How can an antibody grip a surface that mixes oily side chains with charged ones? Nonpolar groups favor burial, whereas charges give up their water reluctantly unless a polar partner replaces it. A site made of helices and strands on a lasso peptide biosynthesis PqqD family chaperone from Paenibacillaceae poses this problem.

The target sequence: MSHSLEFPNRLFTQADGNLVSDMNGEKVMLSIQSGKYYNLGEIGGRIWELIASPLSVGQITDILVNEYEVDPAECSQEVERFIQALSKEQLVRSMDALPE

The starting antibody Fv: VH: DVQLQESGPSLVKPSQTLSLTCSVTGDSITSDYWSWIRKFPGNRLEYMGYVVAFDFTLYNPSLKSRISITRDTSKNQYYLDLNSVTTEDTATYYCANDDLNYWGQGTLVTVSA VL: DIVLTQSPATLSVTPGNSVSLSCRASQSVSSYLHWYQQKSHESPRLLIKFASTRISGIPSRFSGSGSGTDFTLSINSVETEDFGMYFCQQDYDNPYTFGGGTKLEIK

Predicted complex (target, then binder):
């Protein structure tokens, strides 16, 4: 319930201090500061790769719907929830998108 | 009106795997975080973990290596597997959403030889 | 693990009187502290989220306060349906934890 992230104009990128490895097609992460392990899975691992550069939920969704056979509305909802979970665990950083 | 209902065996033998299902109605399982909580005899509550989008999970470290929480979006269900149970795993198990205050009715699971 | 210590363990009260239930965290949980009621043979019911935000449908006699490590649930003019167990819960850090509970019973 403590997932307080606001989305429409935010960009998300990887936080520092995490070690990531590929294990059987899924990504596993170790937070160096907390010592906690996370299994990001296949699609979550792909999202992690994408946010090496700052991206919005909408931008991540657009990339995923082009790479996978998924429903865009459902994918958008799931991307939002996934990013919320990573943010709560302090695995991502956020910033406001700048108008171009 | 979101409703959750636990199902599974009420009796499990030590060393076996405890497996429970939570059936969700009134909303899509893709819309939220889905938790398992258990209540031991003596009114102690323990948060076990959650599953969310793309099968991302967060587990209580005290249960690591024994716990698995998974979901099946086509059935609108999510599951708890707890391996290698002992009598100390006897509890009432609840499924619940994380973002709302919806809980299942709870199911008592007894671990006994 | 963040330990939540609830006091008193049992609180006997005559209906109509007011009570306060304490929850103290072993380290700061900011405002990420939530209050639940559980009556016999029922599932927990969320009363207060984020220390002080009452859930829709919860009577106004329930209120919460505090931040950091020291939290209070207040019940003004206790009614007979209020008797049961009360738990605090934090989701600031994993593992999320519950307090040991306060039993509110009729005097």
């Amino acid at each position: 319930m403590s997932h307080s992230l606001e989305f429409p104009n935010r960009l998300f990128t990887q936080a520092d201090g995490n070690l990531v490895s590929d294990m059987n097609g899924e990504k596993v992460m170790l937070s160096i500061q907390s010592g906690k392990y996370y299994n990001l899975g296949e699609i979550g691992g792909r999202i992690w790769e994408l946010i090496a550069s700052p991206l919005s939920v909408g931008q991540i969704t657009d990339i995923l719907v082009n790479e996978y056979e998924v429903d865009p509305a459902e994918c958008s909802q799931e991307v939002e929830r996934f990013i919320q979970a990573l943010s709560k665990e302090q695995l991502v950083r956020s910033m406001d998108a700048l108008p171009e | 009106d979101v409703q959750l209902q636990e199902s599974g065996p009420s009796l499990v033998k030590p060393s076996q795997t405890l497996s429970l299902t939570c059936s969700v109605t009134g909303d899509s399982i893709t819309s939220d975080y889905w938790s398992w909580i258990r209540k031991f005899p003596g009114n102690r509550l323990e948060y076990m973990g959650y599953v969310v989008a793309f099968d991302f999970t967060l587990y209580n470290p005290s249960l690591k290596s024994r716990i698995s929480i998974t979901r099946d979006t086509s059935k609108n269900q999510y599951y708890l597997d707890l391996n290698s149970v002992t009598t100390e795993d006897t509890a009432t198990y609840y499924c619940a959403n994380d973002d709302l205050n919806y809980w299942g009715q709870g199911t008592l699971v007894t671990v006994s030889a | 693990d963040i330990v939540l210590t609830q006091s008193p363990a049992t609180l006997s009260v005559t209906p109509g009187n007011s009570v306060s239930l304490s929850c103290r965290a072993s380290q700061s949980v900011s405002s990420y502290l939530h209050w639940y009621q559980q009556k016999s043979h029922e599932s927990p019911r969320l009363l207060i989220k984020f220390a002080s935000t009452r859930i829709s449908g919860i009577p106004s006699r329930f209120s919460g306060s505090g931040s950091g490590t020291d939290f209070t649930l207040s019940i003004n003019s206790v009614e007979t349906e209020d008797f049961g167990m009360y738990f605090c819960q934090q989701d600031y850090d994993n593992p999320y934890t519950f307090g040991g509970g306060t039993k509110l019973e009729i005097k």

All structures and binding outcomes here come from prediction, and none has been measured. Numbering runs sequentially along each chain, not by an antibody scheme. Binder residues are marked VH or VL, and all others belong to the target. Each variant is compared with the template, the best design so far.

Problem 1. How do VH A53G and VH L58Q, both in CDR-H2, affect the starting design?

Solution. The variant is predicted to bind better and becomes the template. VH Ala53 rests against the target's Glu78 and Phe82, which glycine only grazes, while neighboring VH Phe54 now reaches Leu64 and makes a backbone hydrogen bond to Glu78. Removing the methyl may let the loop settle. VH Gln58 also turns a nonpolar contact with Glu89 into a hydrogen bond, so either replacement could be responsible.

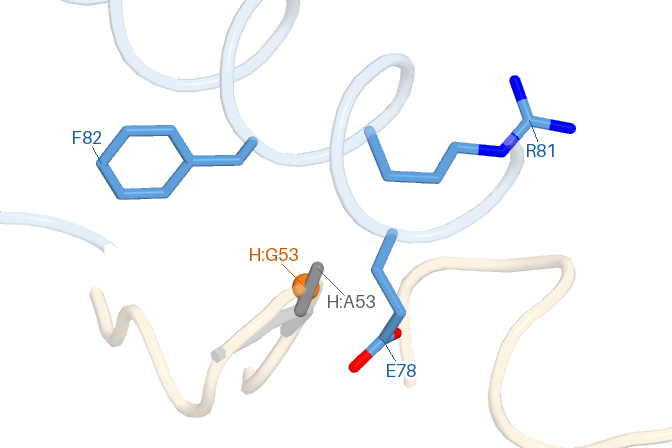
VH A53G beside target Glu78, Arg81 and Phe82, with the old side chain gray, the new one orange and target residues blue. The close-ups each come from a single predicted structure, whose polar contacts are dashed; a bond that most other predictions lack is treated as absent in the text.

Problem 2. What follows from VH D32V in CDR-H1 together with VL F50I in CDR-L2?

Solution. The pair is expected to reduce affinity sharply. VL Phe50 lies against the target's Met1, but isoleucine finds no lasting contact. VH residue 32 only skims Arg81 in either form, so any effect there may involve loop shape. Hydrogen bonds from VH Tyr33 to Arg81 and from VL Asp91 to Lys88 also disappear.

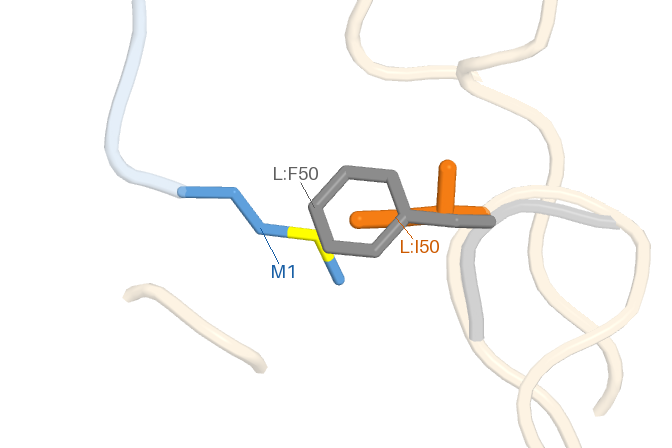
VL F50I near target Met1, with the old binder laid onto the new pose.

Problem 3. How does VH G53F fare alongside VH D98E in CDR-H3?

Solution. It scores far below the template. Beforehand, VH Gly53 sits just off Glu78, Arg81 and Phe82, and VH Asp98 touches Met1. The variant cannot be placed reliably, so its contacts are unknown. A ring crowding the target helix is a plausible cause, though the glutamate may contribute.

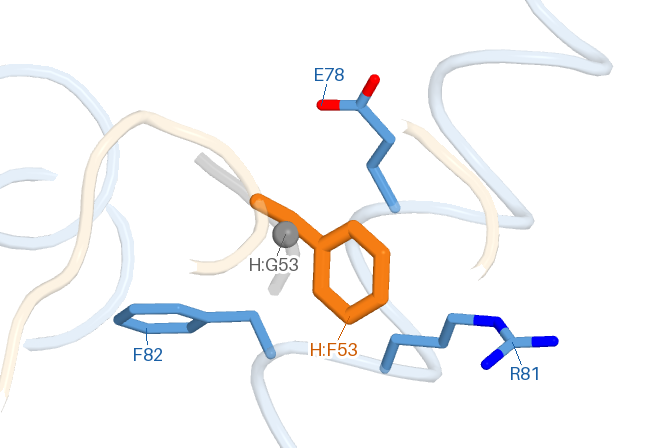
VH G53F with target Glu78, Arg81 and Phe82.

Problem 4. What does VH F56M, in CDR-H2, do on its own?

Solution. This replacement is predicted to be severely damaging. Methionine meets the same Tyr38, Leu40, Phe82, Ala85 and Leu86 as phenylalanine, yet VH Phe54 loses Phe82, VH Tyr33 stops resting on Arg81, and VL Asp91 loses its backbone bond to Lys88. A flexible chain probably fills this hydrophobic patch and braces its neighbors less well than a rigid ring.

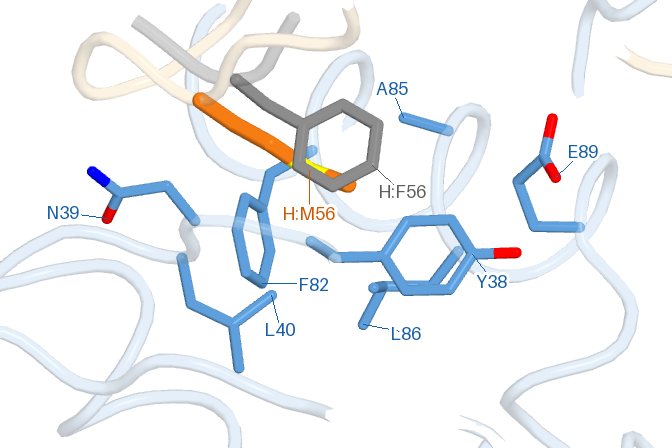
VH F56M among target Tyr38, Leu40, Phe82, Ala85 and Leu86.

Problem 5. What is the effect of VH Y33F, which removes a hydroxyl from CDR-H1?

Solution. It is expected to enhance affinity and is carried forward. VH Tyr33 hydrogen-bonds to the backbone of Arg81 and Ala85. Phenylalanine gives up those bonds, but stays against both residues and adds Gln84. Helical backbone groups usually have partners already, so the hydroxyl may not repay the cost of leaving water.

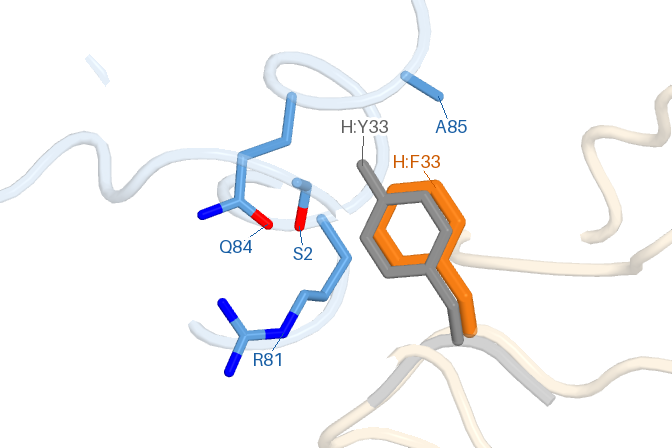
VH Y33F with target Ser2, Arg81, Gln84 and Ala85.

Problem 6. How does the template respond to VH F54A with VH D98Y?

Solution. The variant is predicted to bind far worse, and no dependable complex emerges. In the template, VH Phe54 nestles among Ile43, Ile47, Leu64, Glu78, Val79 and Phe82, whereas VH Asp98 hardly reaches Met1. Alanine would leave that largely hydrophobic pocket empty, the likelier explanation, although the tyrosine's effect is not separated.

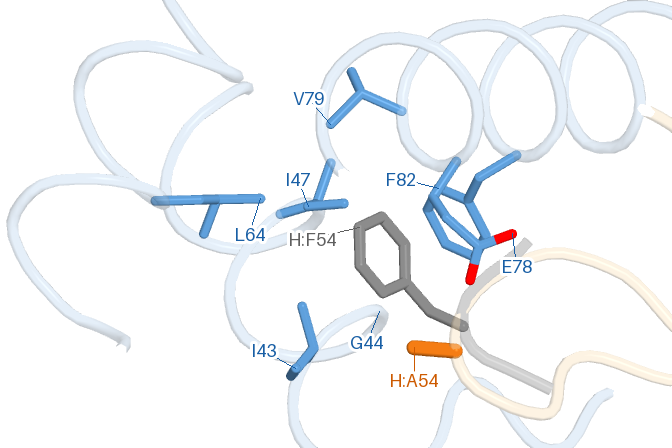
VH F54A laid onto the template's pose, with target Ile43, Ile47, Leu64, Val79 and Phe82.

Problem 7. Where does a variant with VH G53A and VH Q58N rank?

Solution. It scores below the template. Asparagine preserves the hydrogen bond to Glu89. Alanine presses on Glu78, Arg81 and Phe82, while VH Phe54 loses Leu64 and its backbone bond to Glu78. This mirrors the first variant and suggests that even a methyl holds the loop away, though VH position 58 changes both times.

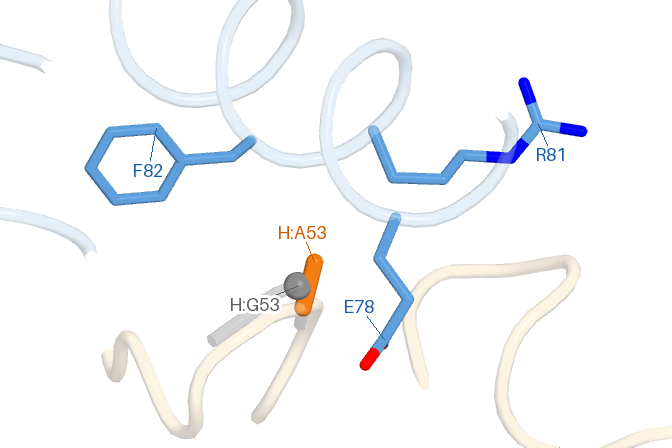
VH G53A next to target Glu78, Arg81 and Phe82.

Problem 8. What happens when CDR-H1 takes both VH S31L and VH F33M?

Solution. Binding is predicted to be worse. Leucine touches Gln77, but the backbone hydrogen bond between VH Ser31 and Arg81 is gone. Methionine makes no persistent contact where VH Phe33 covers Arg81, Gln84 and Ala85. Either loss could matter, and a new contact between VH Asp98 and Ser2 apparently fails to compensate.

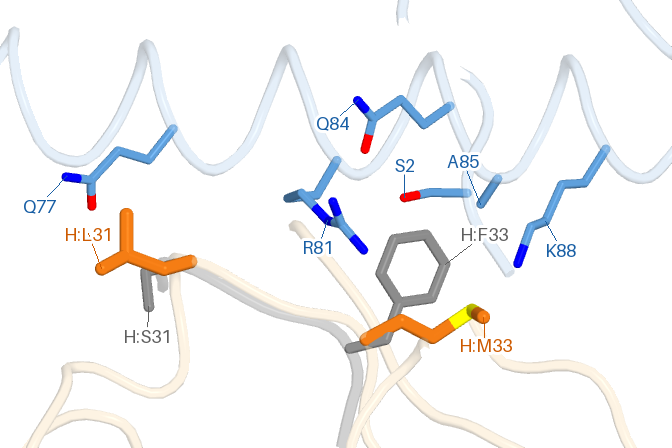
VH F33M and VH S31L with target Gln77, Arg81, Gln84 and Ala85.

Problem 9. VH F54Y and VL F50Y each add a hydroxyl to a ring. What results?

Solution. Together they are expected to reduce affinity. VH Tyr54 stays in the pocket but loses Leu64, Phe82 and the backbone bond to Glu78, perhaps because a hydroxyl suits these oily surroundings poorly. VL Tyr50 trades contact with Met1 for a hydrogen bond to the Ser2 backbone, and the salt bridge from VL Asp93 to Lys36 breaks.

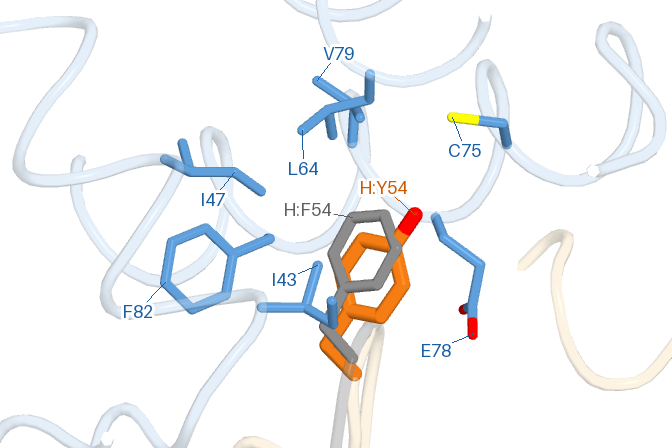
VH F54Y among target Ile43, Ile47, Leu64, Glu78, Val79 and Phe82.

Problem 10. How does VH D32E combine with VH V52D in CDR-H2?

Solution. The combination is predicted to be highly damaging and leaves the binding geometry uncertain. In the template, VH Val52 leans on Arg81 and VH Asp32 lies at its fringe. Although aspartate could in principle pair with arginine, it may sacrifice a nonpolar contact and bring negative charge too near Glu78.

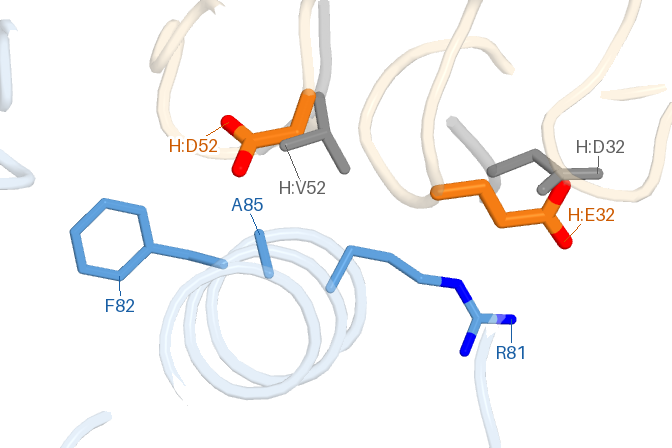
VH V52D and VH D32E laid onto the template's pose, with target Arg81, Phe82 and Ala85.

Problem 11. What does VH G53Y do as a single replacement?

Solution. It scores far below the template, with no trustworthy placement on the target. Here the effect belongs to VH position 53 alone. The gap beside Glu78, Arg81 and Phe82 appears to accommodate glycine but leave no room for an aromatic ring.

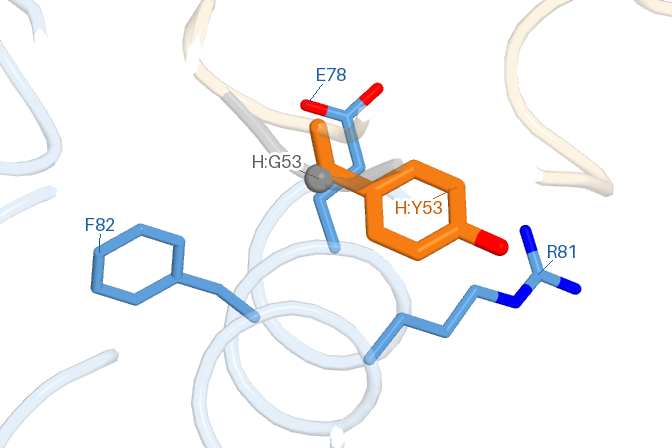
VH G53Y beside target Glu78, Arg81 and Phe82.

Problem 12. How do VH T30Q, in CDR-H1, and VH G53K fare together?

Solution. A large drop in affinity is expected, and the model settles on no clear arrangement. The template's VH Thr30 touches Glu74 and Glu78 and hydrogen-bonds to Gln77, which a longer side chain might disturb. Lysine complements Glu78 in charge, but probably meets the same shortage of space as the rings.

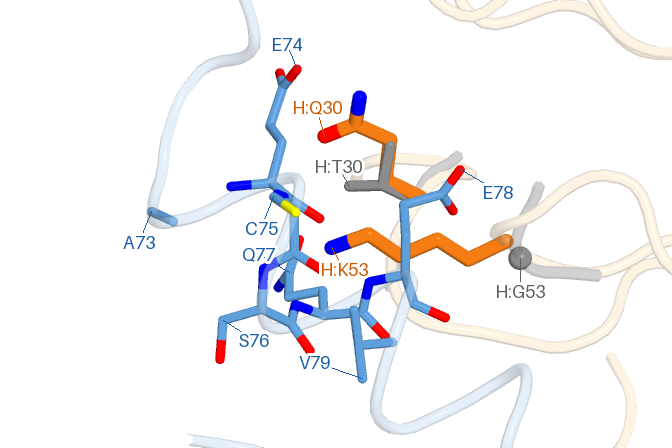
VH T30Q and VH G53K laid onto the template's pose, with target Glu74, Gln77 and Glu78.

Problem 13. What comes of VH T30I with VL D91S in CDR-L3?

Solution. This variant is predicted to bind worse. Isoleucine touches Glu74, Gln77 and Glu78 but cannot supply threonine's hydrogen bond. Serine abandons the bonds of VL Asp91 to Met1 and Lys88, including a salt bridge to the latter. VH Asp98 pairs with Lys88 instead, and VH Tyr50 and VL Asn94 bond to Glu89, seemingly without making up the difference.

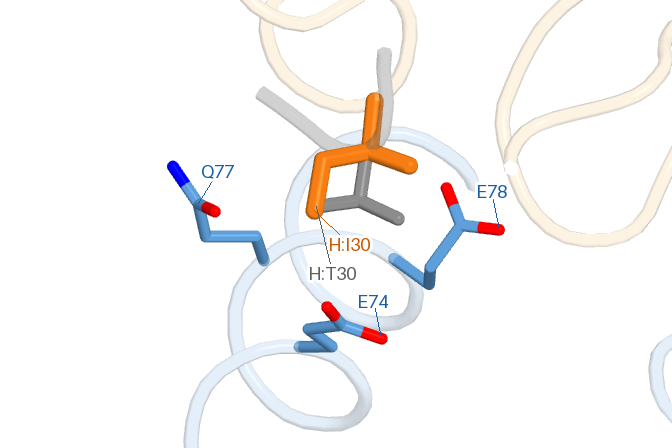
VH T30I with target Glu74, Gln77 and Glu78.

Problem 14. What comes of VH S31N with VL N94R in CDR-L3?

Solution. The pair is predicted to be advantageous, and both replacements enter the template. VH Asn31 hydrogen-bonds to Gln77 in place of serine's backbone bond to Arg81. Where VL Asn94 merely brushes Lys36, arginine makes a backbone bond to it and a salt bridge with Glu89. The added charge pairing plausibly helps, but neither replacement is tested alone.

The surroundings shift too. VH Thr57 pairs backbone to backbone with Asn39, VH Phe33 exchanges Arg81 for Lys88, VH Phe54 exchanges Phe82 for Cys75, and VH Gln58 releases Glu89.

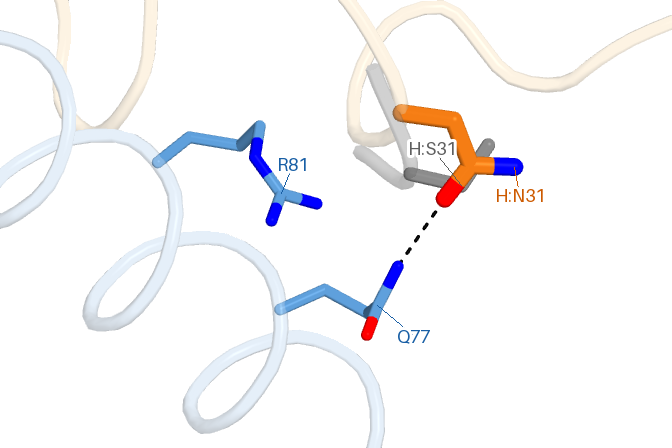
VH S31N with target Gln77 and Arg81.

Problem 15. How does CDR-H2 respond to VH V52T plus VH F54Y?

Solution. Predicted binding is far worse, with no reliable view of the new contacts. Both replacements put hydroxyls where the template uses nonpolar surfaces: VH Val52 against Arg81, and VH Phe54 in the pocket around Ile43, Ile47 and Leu64. Burying these groups without partners may be the cost.

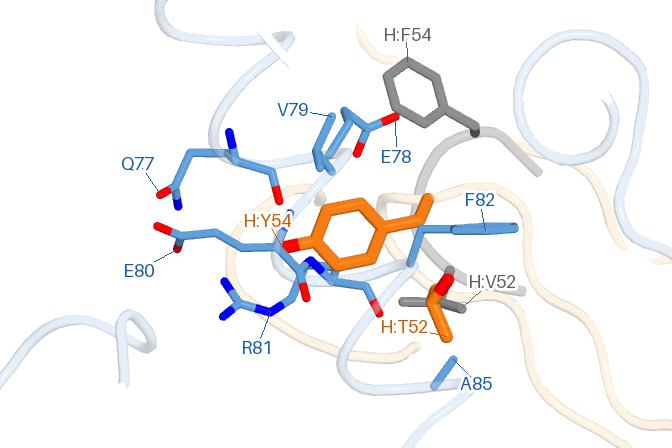
VH F54Y and VH V52T laid onto the template's pose, with target Glu78, Val79, Arg81 and Phe82.

Problem 16. Where do VH D32N and VH V52F place the design?

Solution. It scores far below the template, and its orientation on the target is unresolved. Phenylalanine may be too bulky for the space where VH Val52 meets Arg81. Neutralizing VH Asp32, at the edge of that arginine, could also matter. Neither position is varied alone, so the cause stays open.

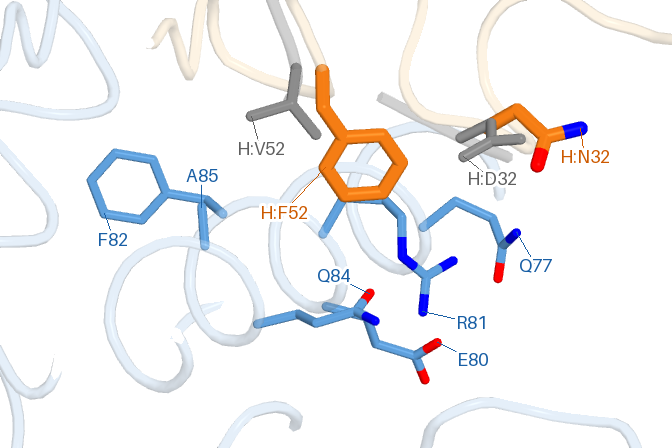
VH V52F and VH D32N laid onto the template's pose, with target Arg81, Phe82, Gln84 and Ala85.

Problem 17. What is the effect of VH F33I together with VL R94N?

Solution. They are expected to reduce affinity greatly. Isoleucine keeps Gln84 and Ala85 but misses Lys88. Asparagine retains the backbone bond to Lys36, while the salt bridge to Glu89 becomes a hydrogen bond. VH Tyr50 gains a bond to Glu89, but VH Phe54 loses Cys75 and VH Thr73 loses its bond to Glu74. Shorter reach and lost charge may both contribute.

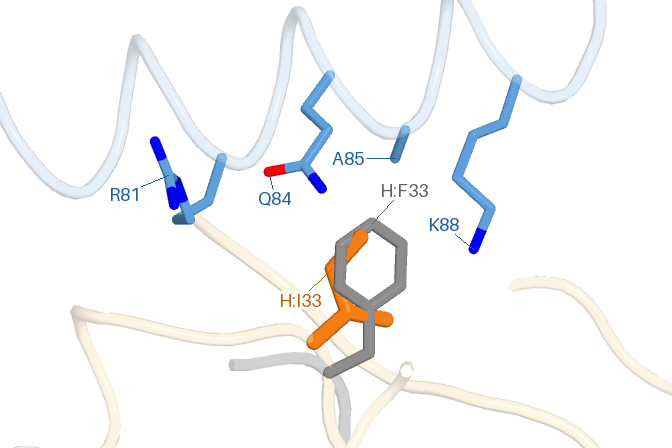
VH F33I with target Arg81, Gln84, Ala85 and Lys88.

The best design overall is the variant from Problem 14. It carries VH S31N, Y33F, A53G and L58Q with VL N94R, has a confidently modelled interface, and is predicted to bind far better than the start.

Its sequence: VH: DVQLQESGPSLVKPSQTLSLTCSVTGDSITNDFWSWIRKFPGNRLEYMGYVVGFDFTQYNPSLKSRISITRDTSKNQYYLDLNSVTTEDTATYYCANDDLNYWGQGTLVTVSA VL: DIVLTQSPATLSVTPGNSVSLSCRASQSVSSYLHWYQQKSHESPRLLIKFASTRISGIPSRFSGSGSGTDFTLSINSVETEDFGMYFCQQDYDRPYTFGGGTKLEIK

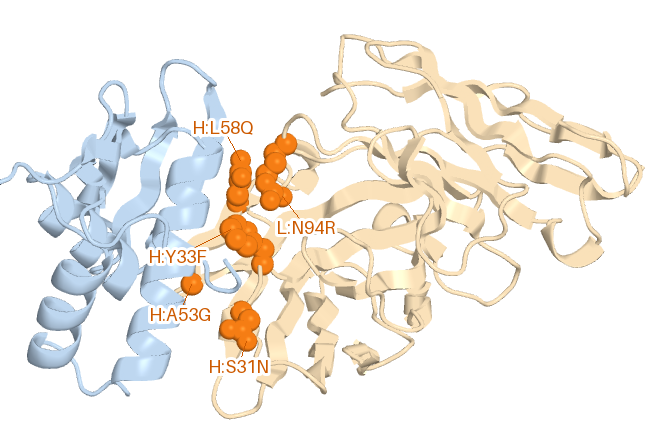
The final complex, with the target pale blue, the binder pale orange and side chains that differ from the start as orange spheres.

For this target, the predictions favor a core of phenylalanines. VH Phe54 fills the pocket lined by Ile43, Ile47, Leu64 and Val79, VH Phe56 covers the patch around Tyr38, Leu40, Phe82 and Leu86, and VH Phe33 lies along Gln84, Ala85 and Lys88. Single replacements support the choices at VH 33 and 56, while the case for VH 54 rests on paired ones. Beside these rings, the favored residues are glycine at VH 53 and a compact, nonpolar valine at VH 52.

Around that core, the favored design offers matched polar partners: VH Asn31 for Gln77, VH Thr57 for Asn39, framework VH Arg71 for Glu78, VH Asp98 for Lys88, VL Asp93 for Lys36 and VL Arg94 for Glu89. The predictions argue against bulk at VH 53, aliphatic substitutes for the core rings and hydroxyls on those rings, and, less directly, against giving up salt bridges at the rim.